# Variants of a minibinder against a Thauera HPt domain-containing protein

Target sequence: MGAHTYLHFDPDGLLADLFDNIDIVRSVLDTFAKWKDSVHAELRTATDNADAVHLARITHTLRGSLAQIHARPALELSRALEARCKNSTEFRPQAADTEALQRELQAVADDIAHYLASI

Starting binder: DKIYSLQEILDIVKDILEALPPELAFLFFRLALITFDDYRKNGLAVPDPNVKGNYLFSEKSFQEIMDIFQYFLDHPEKFEELRDLV

Predicted starting complex, target first:
Amino acid sequence: MGAHTYLHFDPDGLLADLFDNIDIVRSVLDTFAKWKDSVHAELRTATDNADAVHLARITHTLRGSLAQIHARPALELSRALEARCKNSTEFRPQAADTEALQRELQAVADDIAHYLASI
Amino acid sequence: DKIYSLQEILDIVKDILEALPPELAFLFFRLALITFDDYRKNGLAVPDPNVKGNYLFSEKSFQEIMDIFQYFLDHPEKFEELRDLV
């Protein structure tokens, strides 16, 4: 067991939630890694179309999955962006509006890859 | 009546997660955790006296859990209600 510190998600919390079952942890994290690429594409589509309704749906879905893997920085970015979509009728999202979230999602994926290699 | 272990349920959950589109997989995963917590709190997931950390389910409870899983797999609109529980 390594003493590595994960800044972008909490694998110890996830493992405990899953009854110390490493195989299901691996499956959940593999699923997130596969999904991340289509999330990036959907975020781009929503901002290309300035579509706050679409962006709200993406960020709402992200909240559930990010909470599940304890990816707290990405979760907070998703919450903030979802709130902008829902609370501002004039919000027309642009590419710059998702840049922090997209960078954080990549950091989560990098932490996941490191964790999966260590188990 | 057969007794089922938590590991048998988790193996089924894993197979379902791998078969679903990722968005739905995370919602189903949440359903599975809520369901286990409910059965544990109601004494229907009984700690295994022989294996630390394991739980045992009656055949009736196992079938009820499988029926719950199948219901949500058959009614994807019900997953939206799970999304709102966060």

All structures and outcomes described here came from computed predictions, not from measurements.

## Step 1: Arg83Asp

With Arg83Asp in the binder, binding was expected to stay level with the starting design. In helix 4, the backbone of Arg83 had hydrogen-bonded to target His60. Aspartate only grazed target His60 and Thr61, and binder Asp84 also lost its bond to His60, suggesting that these bonds contributed little. The starting sequence remained the working design.

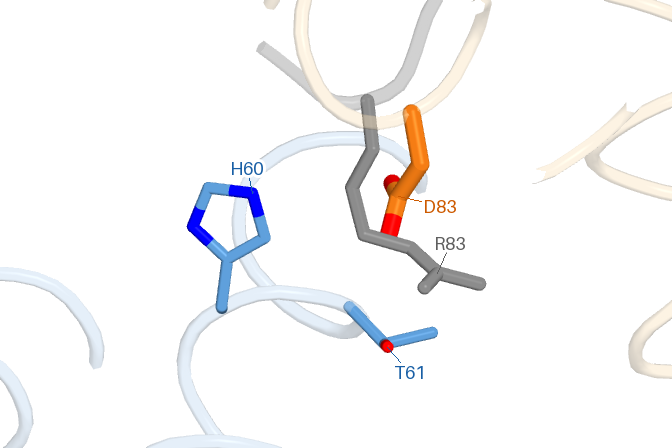
Arg83Asp near target His60 and Thr61, with the old side chain gray, the new one orange and target residues blue. These views use one predicted model apiece and draw its polar contacts as dashes; the discussion ignores those that don't recur across predictions.

## Step 2: Phe26Ile

Engineering in Phe26Ile was predicted to give the target an essentially unchanged partner. Phe26, on helix 2, had rested against target Val28, Thr31, Phe32, Trp35 and Ser65. The smaller isoleucine kept only Phe32 and Trp35, but a new hydrogen bond from binder Arg30 to target Ser65 may have compensated. Phenylalanine stayed.

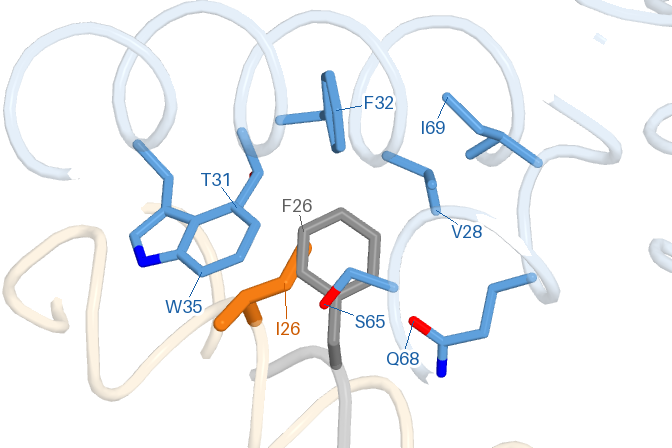
Phe26Ile among target Val28, Thr31, Phe32, Trp35 and Ser65.

## Step 3: Gly53Lys

The model suggested that Gly53Lys left affinity higher than before. This loop glycine had made no lasting contact with the target. Lysine lay against target Phe19 and Asp20 and formed a salt bridge with the latter, so its long, positive side chain probably helped by bringing the loop into the interface. The replacement was carried forward.

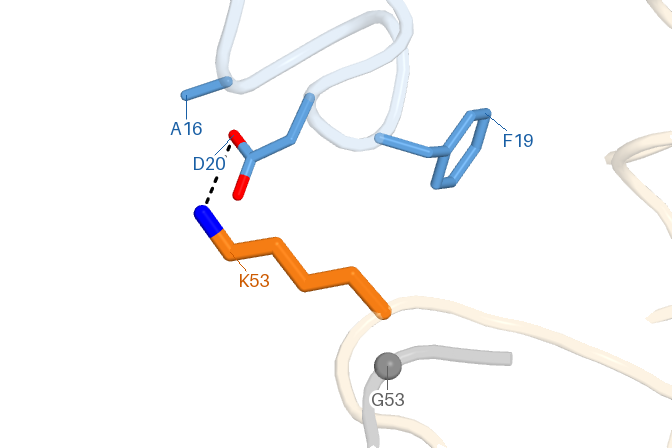
Gly53Lys beside target Ala16, Phe19 and Asp20.

## Step 4: Phe29Leu

According to the model, Phe29Leu likely enhanced binding greatly. At this helix 2 position, both side chains touched target Leu18, Val28 and Gln68. The gains appeared on helix 1, where binder Leu10 reached target Phe19, and binder Lys14 and Leu17 reached target Ile24. The smaller leucine may have let that helix settle closer. It joined the working design.

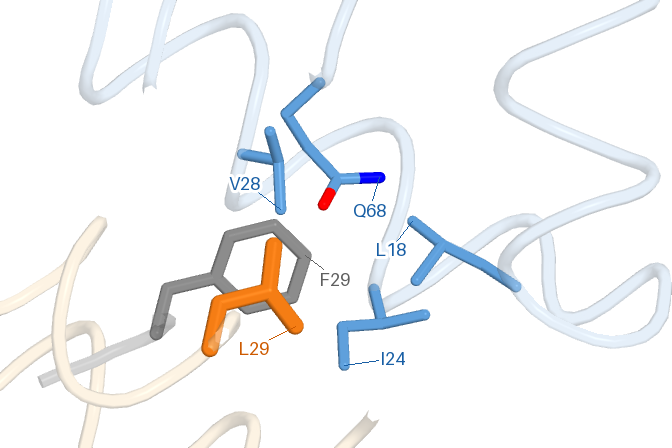
Phe29Leu with target Leu18, Ile24, Val28 and Gln68.

## Step 5: Leu10Asp

With Leu10Asp applied, predicted binding was sharply reduced. Leu10, on helix 1, had packed against target Phe19 and Asn21. Aspartate hydrogen-bonded to Asn21 and touched target Ile24 but left Phe19, while binder Gln7 lost its own bond to Asn21. Placing a charge beside this partly hydrophobic surface was probably costly. Leucine was retained.

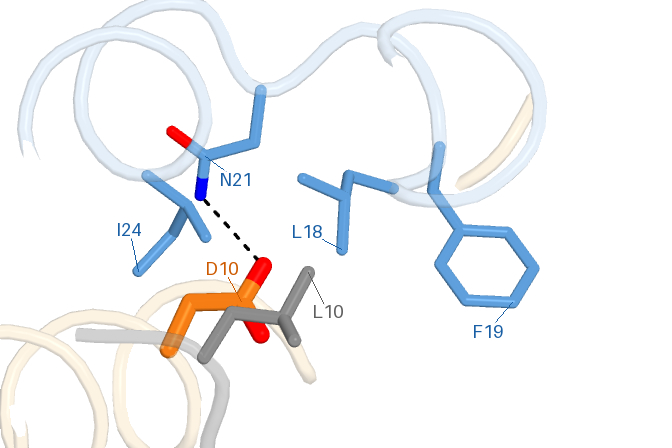
Leu10Asp near target Leu18, Phe19, Asn21 and Ile24.

## Step 6: Lys14His and Leu33Glu

After Lys14His and Leu33Glu, the binder showed a large loss in computed affinity. On helix 1, histidine kept lysine's contacts with target Asp23 and Ile24 but not Ser27. On helix 2, glutamate gave up leucine's packing against target Leu18, hydrogen-bonded to target Gln68 and approached the negative target Asp17. Repulsion was a plausible cause, though neither replacement was tested alone. Both were set aside.

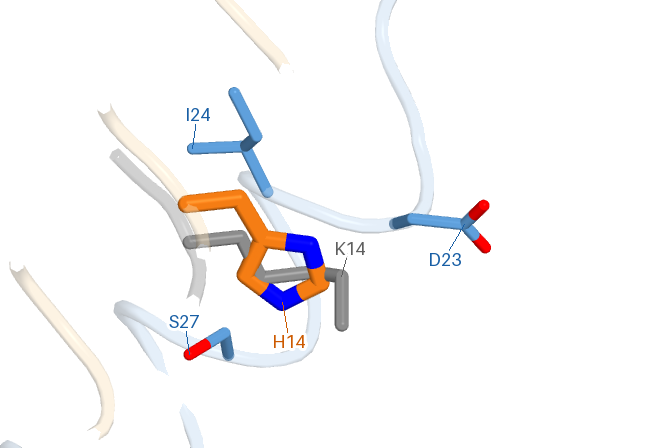
Lys14His beside target Asp23, Ile24 and Ser27.

## Step 7: Arg83Asn

Once Arg83Asn was introduced, binding was expected to remain about level with the working design. Arginine had leaned on target His60 and hydrogen-bonded to target Thr61. Asparagine kept the Thr61 bond and engaged His60 through its backbone, so a positive charge seemed unnecessary here. The working design kept arginine.

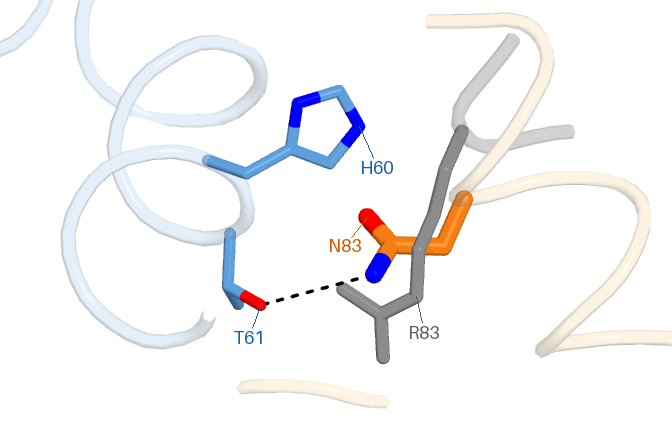
Arg83Asn with target His60 and Thr61.

## Step 8: Ile65Val and Tyr71Asp

Together, Ile65Val and Tyr71Asp were predicted to make the binder a tighter partner. Neither helix 3 position had a persistent target contact before or after. Elsewhere, binder Arg40 and Lys53 gained packing against target Phe19, and the backbone of binder Val86 bonded to target Arg63, while the Lys53 salt bridge disappeared. The effect was presumably indirect and could not be assigned to either replacement. Both were carried forward.

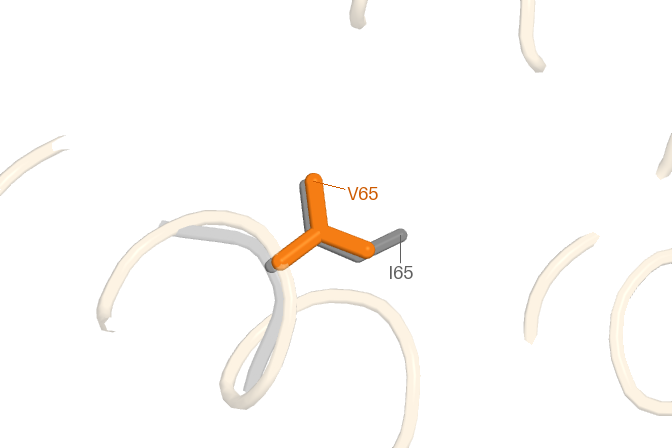
Ile65Val, with no target residue close enough to be drawn.

## Step 9: Leu10Ile and Ala25Thr

The model suggested that Leu10Ile with Ala25Thr left affinity far lower than before. Isoleucine kept target Phe19 but exchanged Asn21 for Ile24, and threonine on helix 2 pressed against target Thr31, which alanine had only brushed. Binder Gln7 lost its hydrogen bonds to target Phe19 and Asn21. Both new side chains branch near the backbone, which can suit helices poorly, so either might have been responsible. Neither was kept.

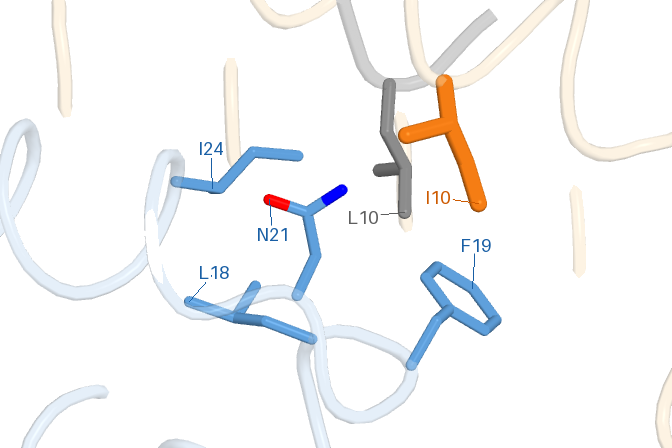
Leu10Ile near target Leu18, Phe19, Asn21 and Ile24.

## Step 10: Leu33His

From what the model said, Leu33His likely diminished binding. Leucine had covered target Leu18, whereas histidine lay against target Asp17. As with glutamate earlier, a more polar side chain gave up a hydrophobic pairing, which probably contributed to the decline. Leu33 stayed.

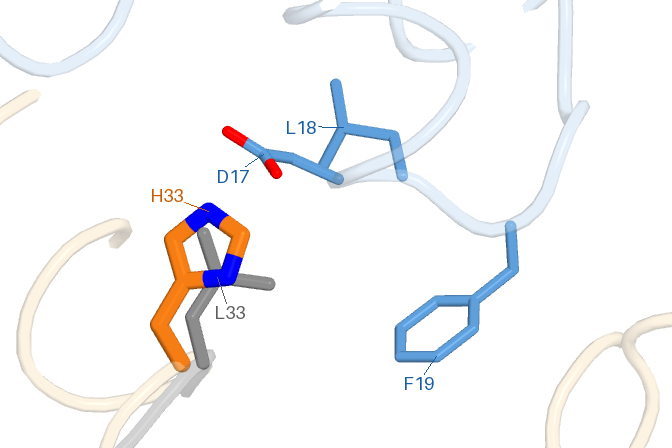
Leu33His beside target Asp17, Leu18 and Phe19.

## Step 11: Glu18Tyr and Phe26Ser

With Glu18Tyr and Phe26Ser applied, modelled binding was reduced. On helix 1, tyrosine still touched target Ser27 but hydrogen-bonded to target Asp30 instead. Serine bonded to target Ser65 and, through its backbone, Gln68, yet lost the ring's contacts with target Val28, Phe32 and Trp35. The missing hydrophobic packing may have outweighed the new bonds, although the replacements were not separated. The pair was dropped.

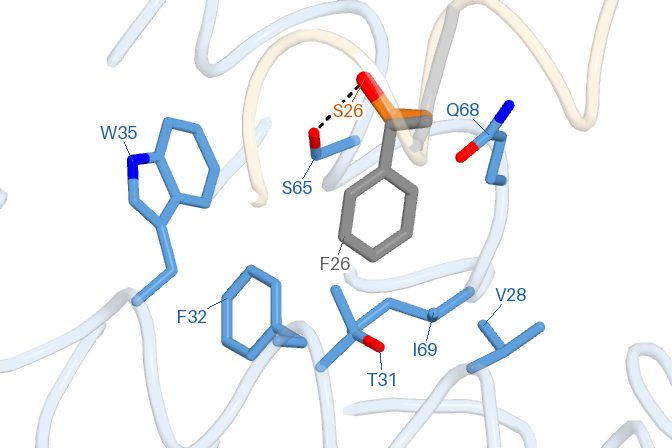
Phe26Ser among target Val28, Phe32, Trp35, Ser65 and Gln68.

## Step 12: Phe26Ile

After Phe26Ile was made in the current working design, the binder showed a large loss in predicted affinity. Isoleucine now held only target Ser65, without the Phe32 and Trp35 contacts it had kept in step 2. That difference may explain why the same replacement was tolerated in one background and costly in another. Phe26 remained.

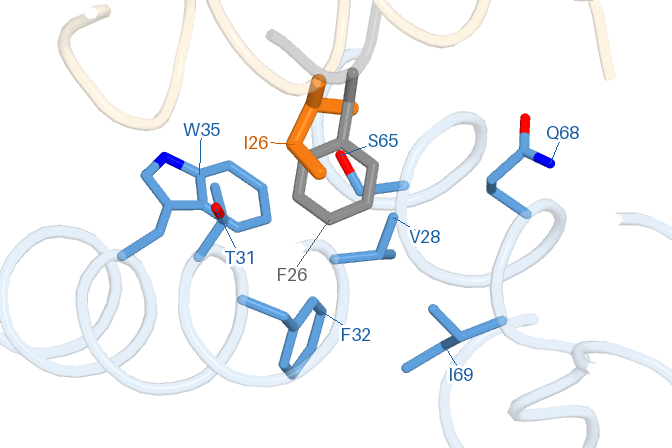
Phe26Ile with target Val28, Phe32, Trp35, Ser65 and Gln68.

## Step 13: Leu33Pro and Asp84Ser

Once Leu33Pro and Asp84Ser were combined, binding was expected to decrease steeply. Proline lost contact with target Leu18 and, lacking a backbone amide hydrogen, may have distorted helix 2. On helix 4, serine scarcely reached target His60, to which aspartate had hydrogen-bonded. That bond had seemed dispensable earlier, making proline the likelier, though unproven, cause. Neither replacement was adopted.

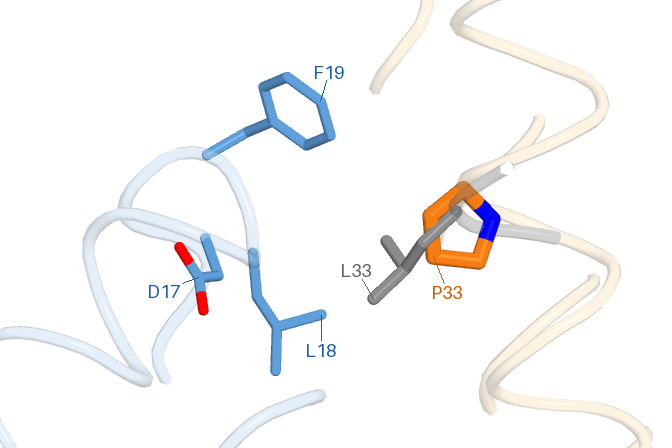
Leu33Pro near target Asp17, Leu18 and Phe19.

## Step 14: Phe36Trp

Building in Phe36Trp was predicted to give the target a looser partner. Both rings met target Phe19 from helix 2. With tryptophan, however, binder Gln7 lost its bond to the Phe19 backbone and binder Val13 left target Ile24, so the bulkier ring perhaps shifted helix 1. Phenylalanine was kept.

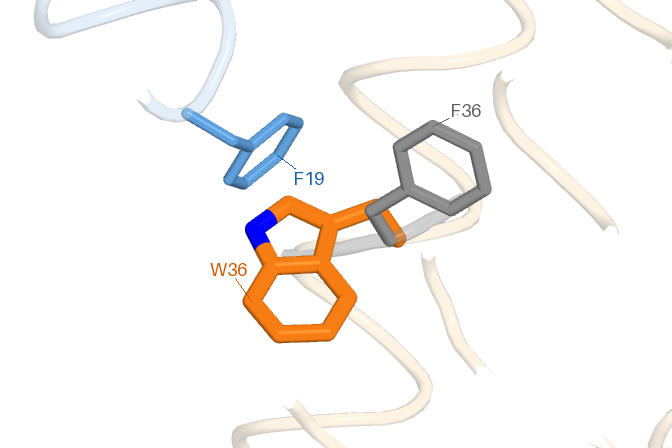
Phe36Trp beside target Phe19.

## Step 15: Phe26Met

The model indicated that Phe26Met left affinity lower than before. Methionine touched target Thr31 and Ser65 but missed Val28, Phe32, Trp35 and Gln68. A flexible hydrophobic chain apparently could not cover this surface as a broad aromatic ring did. The working design was unchanged.

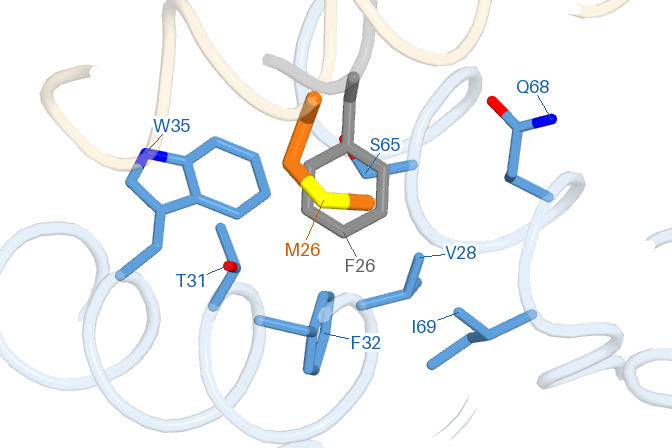
Phe26Met among target Val28, Thr31, Phe32, Trp35 and Ser65.

## Step 16: Leu29Phe and Asp84Ala

By the model's account, Leu29Phe with Asp84Ala likely diminished binding greatly. Phenylalanine touched target Leu18 as well as Val28 and Gln68, while alanine lost the hydrogen bond to target His60. Binder Gln7, Glu18 and Glu23 also lost contacts. Step 4 had isolated the preference for leucine, so the returning bulk was the probable cause. Both replacements were discarded.

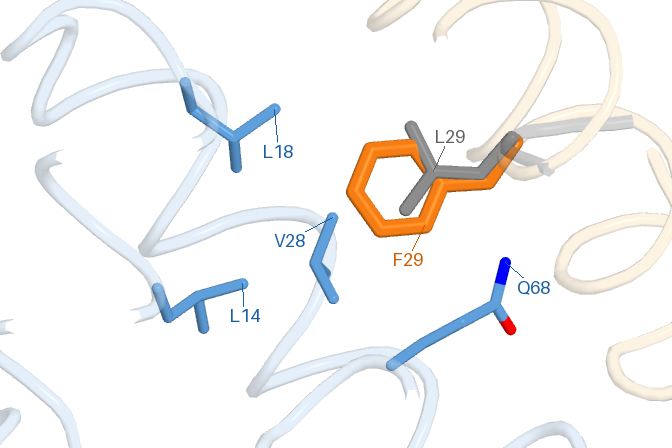
Leu29Phe with target Leu14, Leu18, Val28 and Gln68.

## Step 17: Lys53Asn and Val86Asp

With Lys53Asn and Val86Asp applied, predicted binding was roughly maintained. Asparagine traded lysine's packing against target Phe19 and Asp20 for a hydrogen bond to Asp20. At the binder's C-terminus, aspartate formed salt bridges with target Arg63 and Arg79, replacing valine's contacts with Arg63 and Ala67. Gains and losses may have cancelled, and the pair was not carried forward.

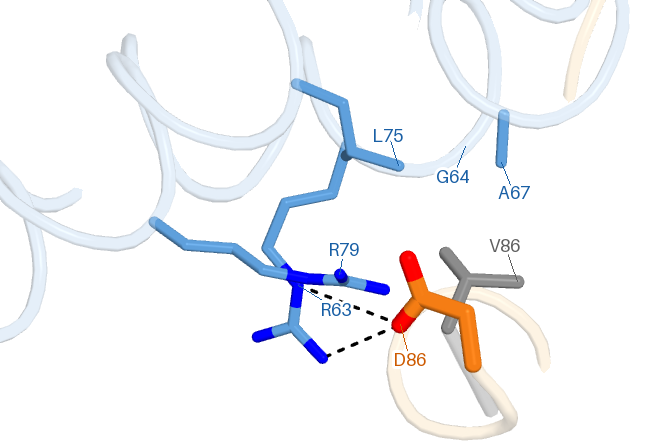
Val86Asp near target Arg63, Ala67 and Arg79.

## The final design and what the target wants

The best design combined Phe29Leu, Gly53Lys, Ile65Val and Tyr71Asp. It ranked far above the start, and its interface was predicted with confidence.

Final sequence: DKIYSLQEILDIVKDILEALPPELAFLFLRLALITFDDYRKNGLAVPDPNVKKNYLFSEKSFQEVMDIFQDFLDHPEKFEELRDLV

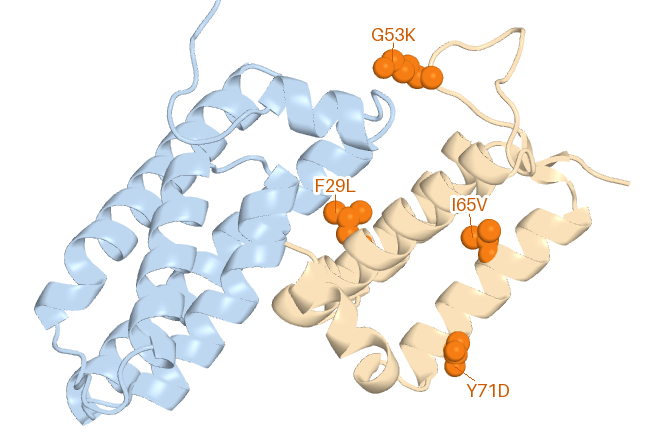
The final complex, with the target pale blue, the binder pale orange and side chains that differ from the start as orange spheres.

The predictions favored a closely fitted hydrophobic face on binder helix 2: an aromatic Phe26 against target Val28, Phe32 and Trp35, a compact Leu29 against target Val28 and Gln68, and a nonpolar Leu33 against target Leu18. Around target Phe19, they favored binder Leu10 and Phe36, hydrogen bonds from binder Gln7, and a side chain at binder position 53 able to reach target Asp20. Binder position 83 tolerated other polar residues.

The predictions argued against extra bulk at binder positions 29 and 36, aspartate at 10, polar residues or proline at 33, and giving up the aromatic ring at 26.